# Minibinder design against an agglutinin C-terminal domain-containing protein

The target is an agglutinin C-terminal domain-containing protein from metagenomes, and the sequence used may be just one of its domains. The binding site spans a helical face, neighbouring strands and adjoining loops. Nothing was tested in an assay, so all structures and effects on binding are model predictions.

Target sequence: MGLIELSAMLQPLGLERAYLWDYNYWFISLIDWGKVLKDVCFGMPKYTVDKFDCENFAMLVSARVSERYHINTCGIAIGQSPMGEHGYNLLVTETNLIYFEPQTGEFISVDDGSYKAHTVLFG

Starting binder, 66 residues: SRPLFYDLDLEDRVFLMFYVFVEREGISFSEKDEKEFEKLLEELAKKYGFKDAKEMFEAFIKAYRA

This is the structural model for those sequences.
Amino acid sequence: MGLIELSAMLQPLGLERAYLWDYNYWFISLIDWGKVLKDVCFGMPKYTVDKFDCENFAMLVSARVSERYHINTCGIAIGQSPMGEHGYNLLVTETNLIYFEPQTGEFISVDDGSYKAHTVLFG
Amino acid sequence: SRPLFYDLDLEDRVFLMFYVFVEREGISFSEKDEKEFEKLLEELAKKYGFKDAKEMFEAFIKAYRA
């Protein structure tokens, strides 16, 4: 999908900031996201305050997806979570958006209300 | 004794939580993918010392949501 299509898909989230660095965005199916993220989360570093924390998990997941699969639609999200202000991921399928919490392995509907991004980065 | 959910390897938690998400959302997948997931769930249950996938889900999903 193109930049314009992704921007339209993001509109309902009410984001404060969206950094879309590419003109073309390569999405995959939900089931493929499950397979990709299971693979990418193998051997993740342990959480360490001020050295490897929530935003580092999200950044590493996004980078591994890009490196291994050449897919640029595992974005980094920053915003509200059950843990307060938090860094996580935002996934793109053909039809919908899904949050991913890389510290727990949870997939969360954007309509759930427990997670609400204000800033996203793709690319 | 049996492991707690957060004692599982992260990649196994991702797979479990993905399956929970798919079931909750009512998403249908191909028969091939469904059979593959069922096989992987039973392998996961054995890895962590459960009798079968049903026992594993009862242990984790009930505790996780309580």
């Amino acid at each position: 999908m193109g930049l314009i299509e992704l921007s339209a898909m993001l509109q309902p989230l009410g984001l404060e900031r969206a950094y879309l660095w590419d003109y073309n965005y390569w999405f995959i199916s939900l089931i493929d996201w499950g397979k990709v993220l299971k693979d990418v989360c193998f051997g993740m570093p342990k959480y360490t305050v001020d050295k490897f924390d929530c935003e580092n998990f999200a950044m590493l997941v996004s980078a591994r997806v890009s490196e291994r699969y050449h897919i640029n639609t595992c974005g980094i999200a920053i915003g509200q979570s059950p843990m307060g202000e938090h860094g996580y991921n935002l996934l793109v399928t053909e039809t919908n958006l899904i949050y991913f919490e890389p510290q727990t392995g949870e997939f969360i509907s954007v309509d759930d209300g427990s997670y609400k991004a204000h800033t996203v980065l793709f690319g | 004794s049996r492991p707690l959910f957060y004692d599982l390897d992260l990649e196994d938690r991702v797979f479990l939580m993905f399956y929970v998400f798919v079931e909750r959302e009512g998403i249908s997948f191909s028969e091939k993918d469904e059979k593959e997931f069922e096989k992987l769930l039973e392998e996961l249950a054995k890895k962590y010392g459960f009798k079968d996938a049903k026992e594993m889900f009862e242990a984790f999903i009930k505790a996780y949501r309580a």

At the start, the binder's first helix lay across the site, touching target residues L30 to M44 on the helical side and I98 to S109 on the strand side. Its second helix reached target I31 and K35. Each candidate added binder mutations to the best design so far and was compared with it.

## 1. F5I/L10K

With F5I/L10K, predicted affinity fell sharply. Binder F5, in the opening loop, had only grazed target T104, while L10, in the first helix, had rested against target C41 and M44. The candidate had no reliable bound structure. Placing a charge against those nonpolar side chains is the likelier cause, though it was not tested alone.

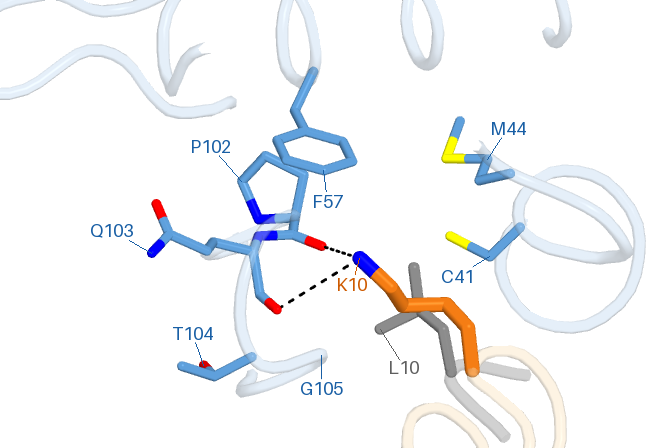
Binder L10K near target C41, M44 and T104, with the old side chain gray, the new one orange and target residues blue. These views use one predicted model apiece and draw its polar contacts as dashes; the text goes by what most predictions agree on, which may be fewer bonds.

## 2. L10M/E11Y/V14N

L10M/E11Y/V14N was predicted to bind much worse. All three positions lie in the first helix. Binder E11 had lain against target K38 and F42, and V14 had sat among target L37, K38, C41, F100, G105 and F107. A polar asparagine plausibly suited that largely hydrophobic pocket poorly, but the model found no convincing complex to show which mutation mattered.

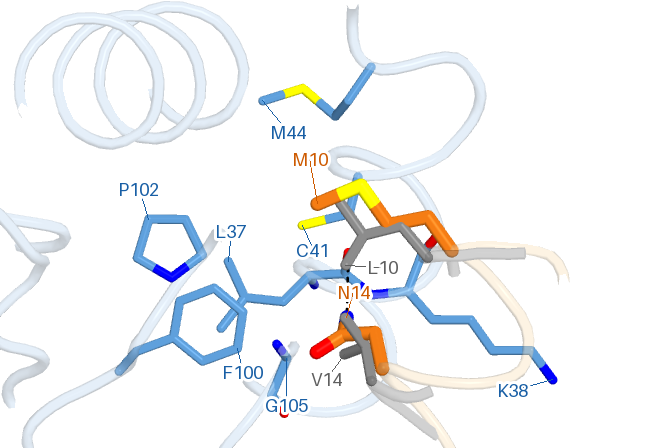
Binder V14N and L10M beside target L37, C41, M44 and F100.

## 3. M17N/D33A/Y64L

The predicted effect of M17N/D33A/Y64L was negative. In the first helix, N17 kept methionine's contact with target G105 and E106 and added hydrogen bonds to the backbone of T104 and G105. However, binder A33 gave up a salt bridge to target K35, L64 lost tyrosine's hydrogen bond and packing with target E106, and binder R13 let go of the T104 backbone. These losses may have outweighed the gain.

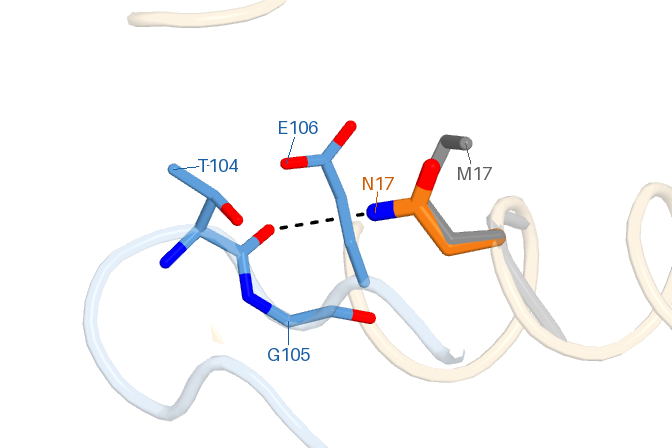
Binder M17N beside target T104, G105 and E106.

## 4. Y6T/D33Y

Y6T/D33Y left predicted affinity about the same, and was not kept. Shortening binder Y6 removed its loop contact with target T104. In the second helix, Y33 traded the salt bridge to target K35 for packing against target I31. Either the old contacts mattered little or the new one compensated.

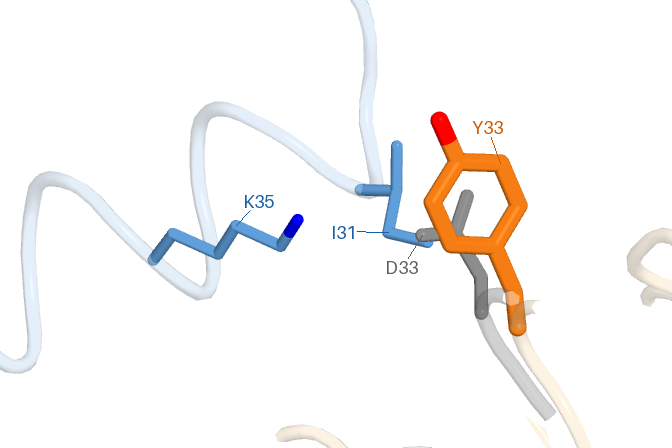
Binder D33Y beside target I31 and K35.

## 5. L10K/E11L

Predicted affinity decreased steeply with L10K/E11L. No dependable binding mode remained to compare with the old contacts of binder L10 (target C41, M44) and E11 (target K38, F42). Lysine at position 10 had now accompanied the same result with different partner mutations, strengthening the suspicion that this spot disfavors a positive charge.

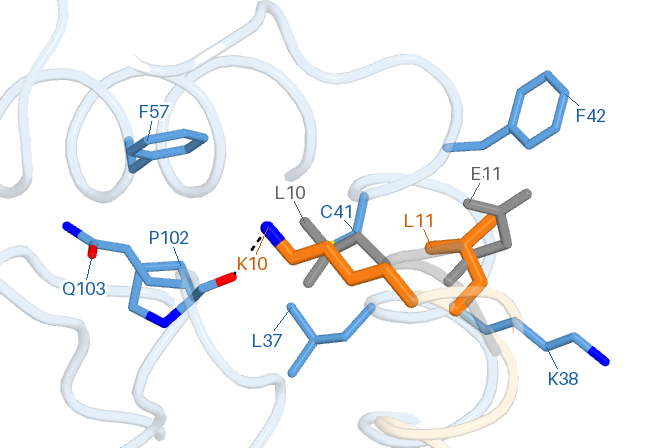
Binder L10K and E11L near target K38, C41 and F42.

## 6. V14Q/F37W

V14Q/F37W was predicted to bind worse. Binder Q14 kept valine's neighbours and added a hydrogen bond to the backbone of target G34, which may not have repaid the cost of burying an amide. In the second helix, F37 had packed against target I31, whereas the bulkier W37 only skimmed I31, G34 and K35. Either mutation could have contributed.

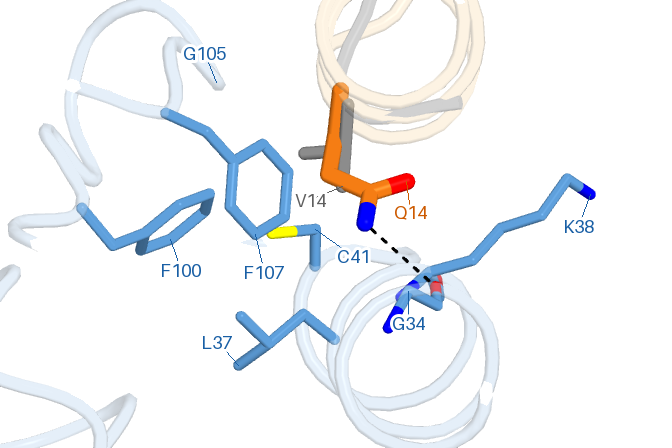
Binder V14Q among target G34, L37, C41, F100 and F107.

## 7. V14S/D33Y

V14S/D33Y had a strongly negative predicted effect. The model could not place the binder with confidence. Because D33Y had been tolerated in candidate 4, V14S is the probable cause: serine is smaller and more polar than valine, and would leave the pocket by target L37, F100 and F107 underfilled.

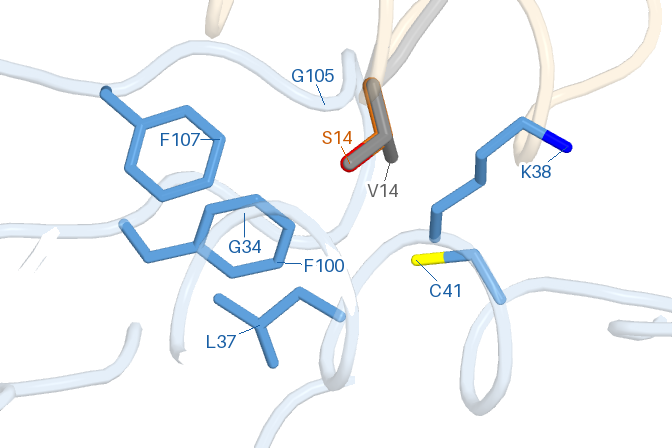
Binder V14S among target L37, C41, F100 and F107.

## 8. L10F/R13M/F37E

Predicted affinity was essentially unchanged by L10F/R13M/F37E, so the starting design stayed. Binder F10 kept target C41 and swapped M44 for Q103 and T104, while M13 lost arginine's hydrogen bonds to the backbone of that same loop. Binder E37 still touched target I31 and took over the K35 salt bridge from binder D33, and binder D12 paired with target K38. Gains and losses may have cancelled.

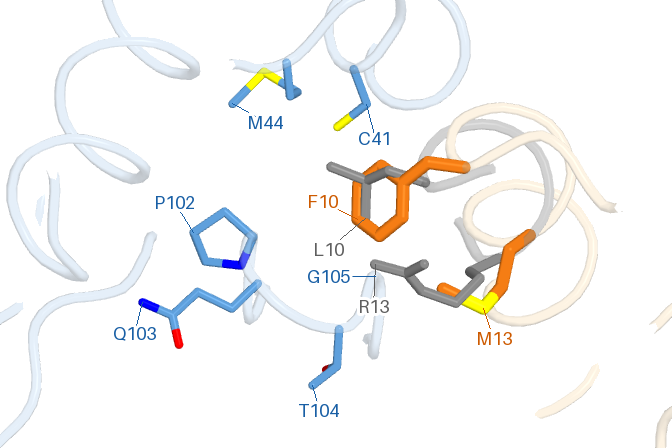
Binder L10F and R13M near target C41, Q103 and T104.

## 9. L10F/E11G

With L10F/E11G, predicted affinity rose, making this the best design so far. Binder F10 packed against target C41, T104 and G105. G11 gave up glutamate's contacts with target K38 and F42 but formed a backbone-to-backbone hydrogen bond with C41. Nearby, binder D9 gained contact with target F42 and a hydrogen bond to the G43 backbone, and binder D12 formed a salt bridge with K38.

Removing the side chain at position 11 probably let the helix approach more closely, offsetting lost bonds from binder R13 and D33. Glycine was not tested without F10, however.

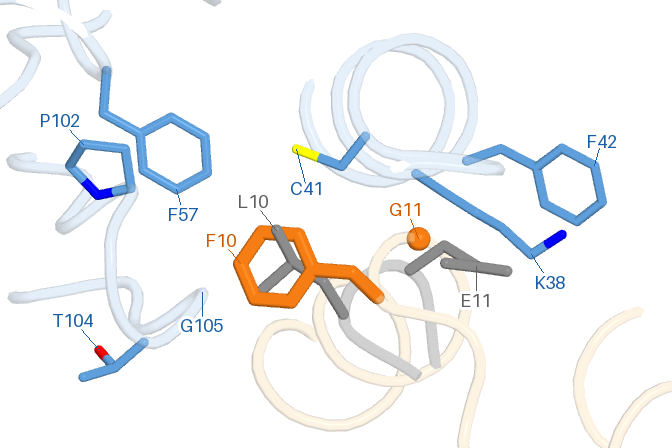
Binder L10F and E11G near target K38, C41, F42 and T104.

## 10. D9E/F18L/F29L

Predicted affinity decreased with D9E/F18L/F29L. The longer binder E9 still touched target F42 but lost the hydrogen bond to G43. In the first helix, L18 kept target L30 and F107 but no longer reached I31 or G34, and in the following loop L29 lost target L30 and I31. The leucines seemed too small to cover this hydrophobic patch, though the loss cannot be divided among the mutations.

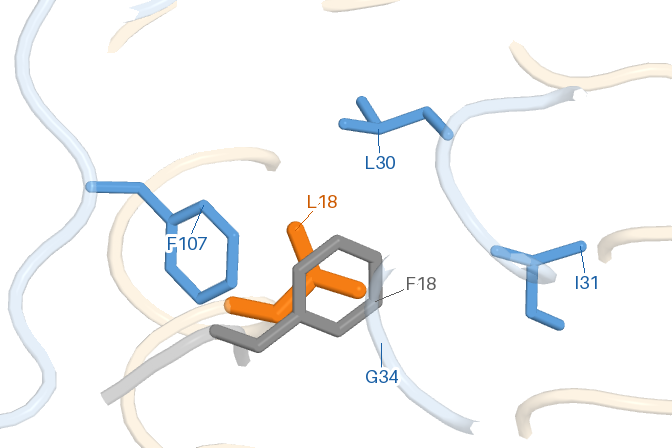
Binder F18L beside target L30, I31, G34 and F107.

## 11. Y6G/M17N/A66Q

Y6G/M17N/A66Q was predicted to bind better and was carried forward. Binder Y6 had by now only brushed target K46, and neither G6 nor the terminal Q66 made a lasting contact. N17 again hydrogen-bonded to the backbone of target T104 and G105, while binder F10 gained target V49 and binder V14 gained K38 and G105.

An amide suits exposed backbone, so N17 is a plausible contributor. It had also appeared in the weaker-ranked candidate 3, so any benefit apparently depended on the surrounding sequence or was masked there.

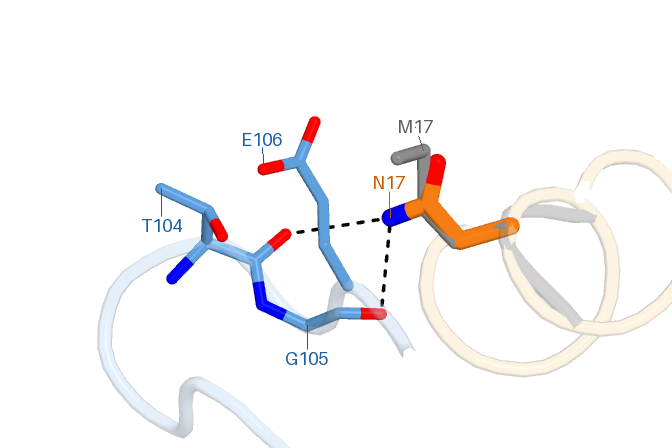
Binder M17N next to target T104, G105 and E106.

## 12. F10Y/Y19K

The predicted effect of F10Y/Y19K was positive, and this became the best design so far. Binder Y10 kept the ring's packing against target C41, M44, V49 and T104 and added hydrogen bonds to the target backbone from P102 to G105. Position 19, in the first helix, had no steady contact before or after. The new hydroxyl is the most visible explanation, although K19 may have acted indirectly.

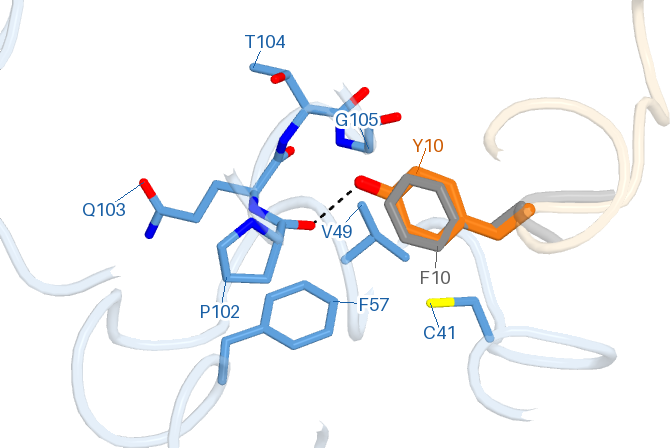
Binder F10Y among target C41, V49 and P102 to G105.

## 13. E25S/E36W

Predicted affinity fell a long way with E25S/E36W. Binder E25, late in the first helix, had scarcely touched target S109, and S25 made no stable contact. In the second helix, W36 replaced a salt bridge to target K35 with packing against I31 and K35. Binder F15 and L40 both lost K35, suggesting that the large ring displaced its neighbours. Yet binder D33 restored a salt bridge there, so the contacts do not fully explain the size of the drop.

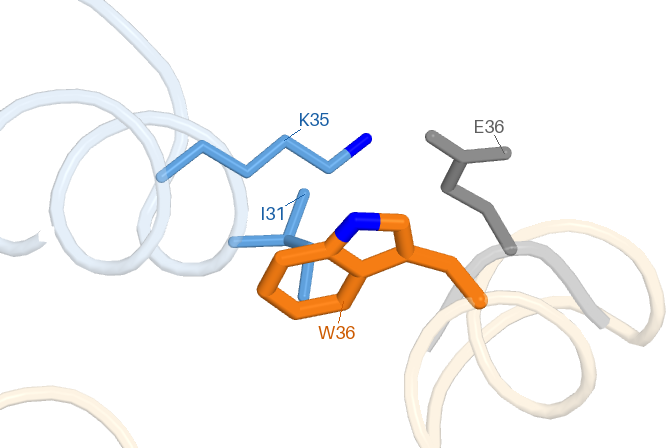
Binder E36W beside target I31 and K35.

## 14. Y10P/R24K

Y10P/R24K was predicted to bind about equally well and was not adopted. Binder P10 lost tyrosine's hydrogen bonds and touched only target M44. Binder R13, however, regained the backbone of target T104, and K24, in the first helix, formed a salt bridge with target D112 where arginine had merely grazed F107. These contacts may have made up the difference.

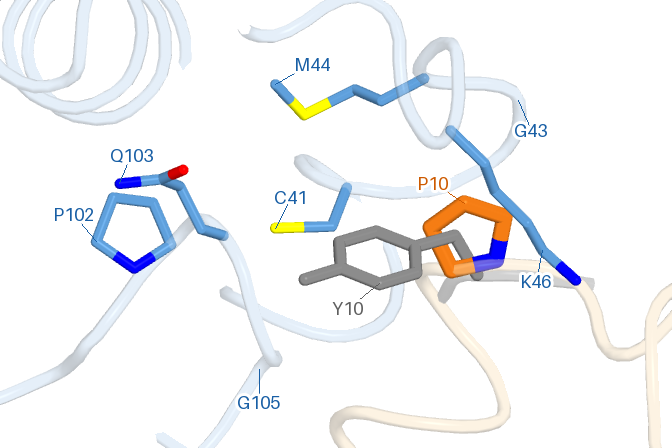
Binder Y10P near target C41, M44 and P102.

## 15. Y10A/K35R

Y10A/K35R had a roughly neutral predicted effect, leaving the best design so far in place. Binder A10 barely reached target C41 and M44, and the binder's own position 35, in the second helix, stayed clear of the target. Again binder R13 engaged target T104 and binder V14 regained K38. Tyrosine therefore looked dispensable, perhaps because R13 could hold the same loop in its absence.

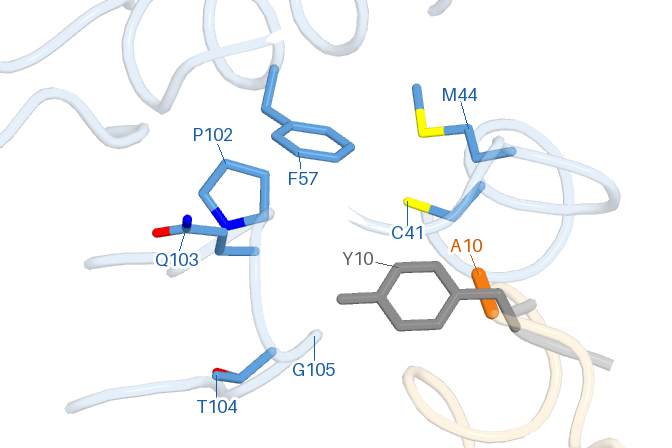
Binder Y10A near target C41, M44 and T104.

## 16. F21V/Y64F

With F21V/Y64F, predicted affinity fell. Binder F21, in the first helix, had spanned target L30, I98, F107, I108 and S109, but valine reached only I98 and F107. Position 64, in the third helix, no longer touched the target with either residue, so reduced hydrophobic coverage at position 21 is the likelier cause.

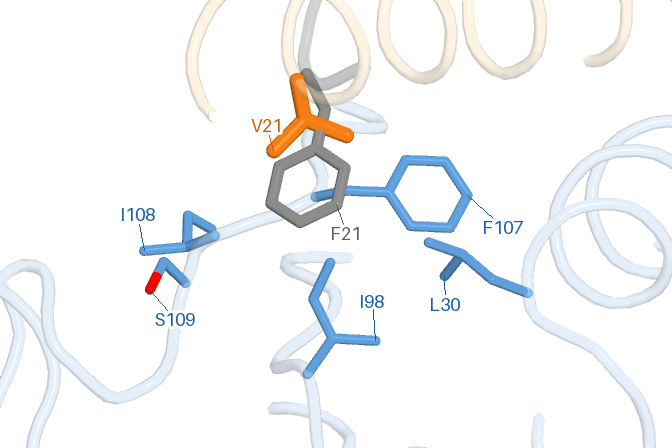
Binder F21V beside target L30, I98, F107, I108 and S109.

## 17. G11A/D12N

G11A/D12N was predicted to bind far worse. Binder A11 packed against target K38, C41 and F42 but lost the backbone hydrogen bond to C41, and binder D9 lost its hold on F42 and G43. The uncharged N12 could not keep the salt bridge to target K38. Even a methyl group may have pushed the helix away, though the lost charge could share responsibility.

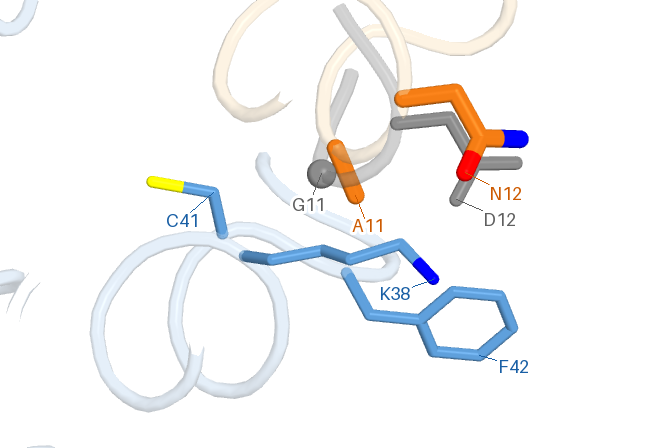
Binder G11A and D12N beside target K38, C41 and F42.

## 18. D9Y/G11W

D9Y/G11W brought a large decrease in predicted affinity. Binder W11 lay against target K38, C41 and F42 at the expense of the backbone hydrogen bond. Y9 lost aspartate's contacts with target F42 and G43, and binder Y10 lost its bonds to target Q103 and T104. As in candidate 17, a side chain at position 11 appeared to prevent close approach, but it was again not the only mutation.

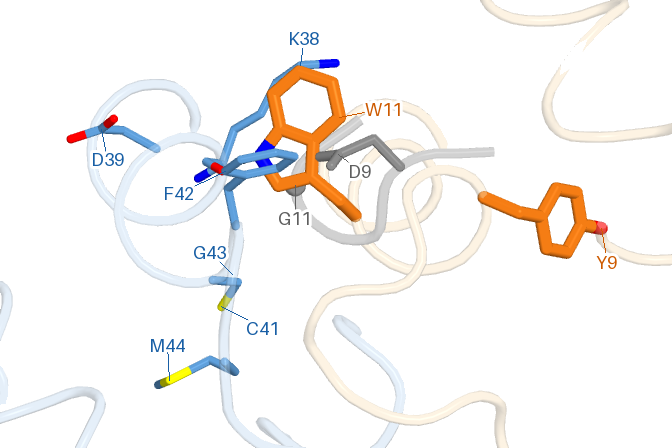
Binder G11W and D9Y near target K38, C41, F42 and G43.

## Final design

Candidate 12 was the overall best. It carried Y6G/L10Y/E11G/M17N/Y19K/A66Q relative to the start and was predicted to bind far better, with a confidently modelled interface.

Final sequence: SRPLFGDLDYGDRVFLNFKVFVEREGISFSEKDEKEFEKLLEELAKKYGFKDAKEMFEAFIKAYRQ

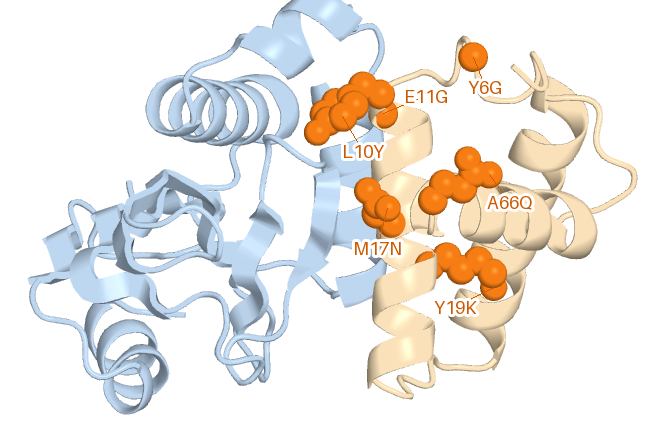
The final complex, with the target pale blue, the binder pale orange and side chains that differ from the start as orange spheres.

## What the predictions favor

The predictions favor a hydrophobic face on the binder's first helix. They suggest a compact nonpolar residue such as V14 in the pocket by target L37, C41, F100 and F107, and large aromatics at F18, F21 and loop residue F29 to cover target L30, I31, I98 and F107. Polar residues at 14 and smaller ones at the aromatic positions accompanied lower predicted affinity.

Near the start of that helix, they favor close backbone contact: G11 against target C41, flanked by D9 reaching G43 and D12 pairing with K38. The backbone from target P102 to G105 offers hydrogen bonds to binder Y10 and N17, or to R13. Position 10 tolerated aromatic and small residues, but lysine looks best avoided.

Other changes to avoid are adding a side chain at 11 once the helix sits close and, more tentatively, replacing binder E36 with a bulky ring beside target K35. Since every candidate combined mutations, these preferences remain inferences.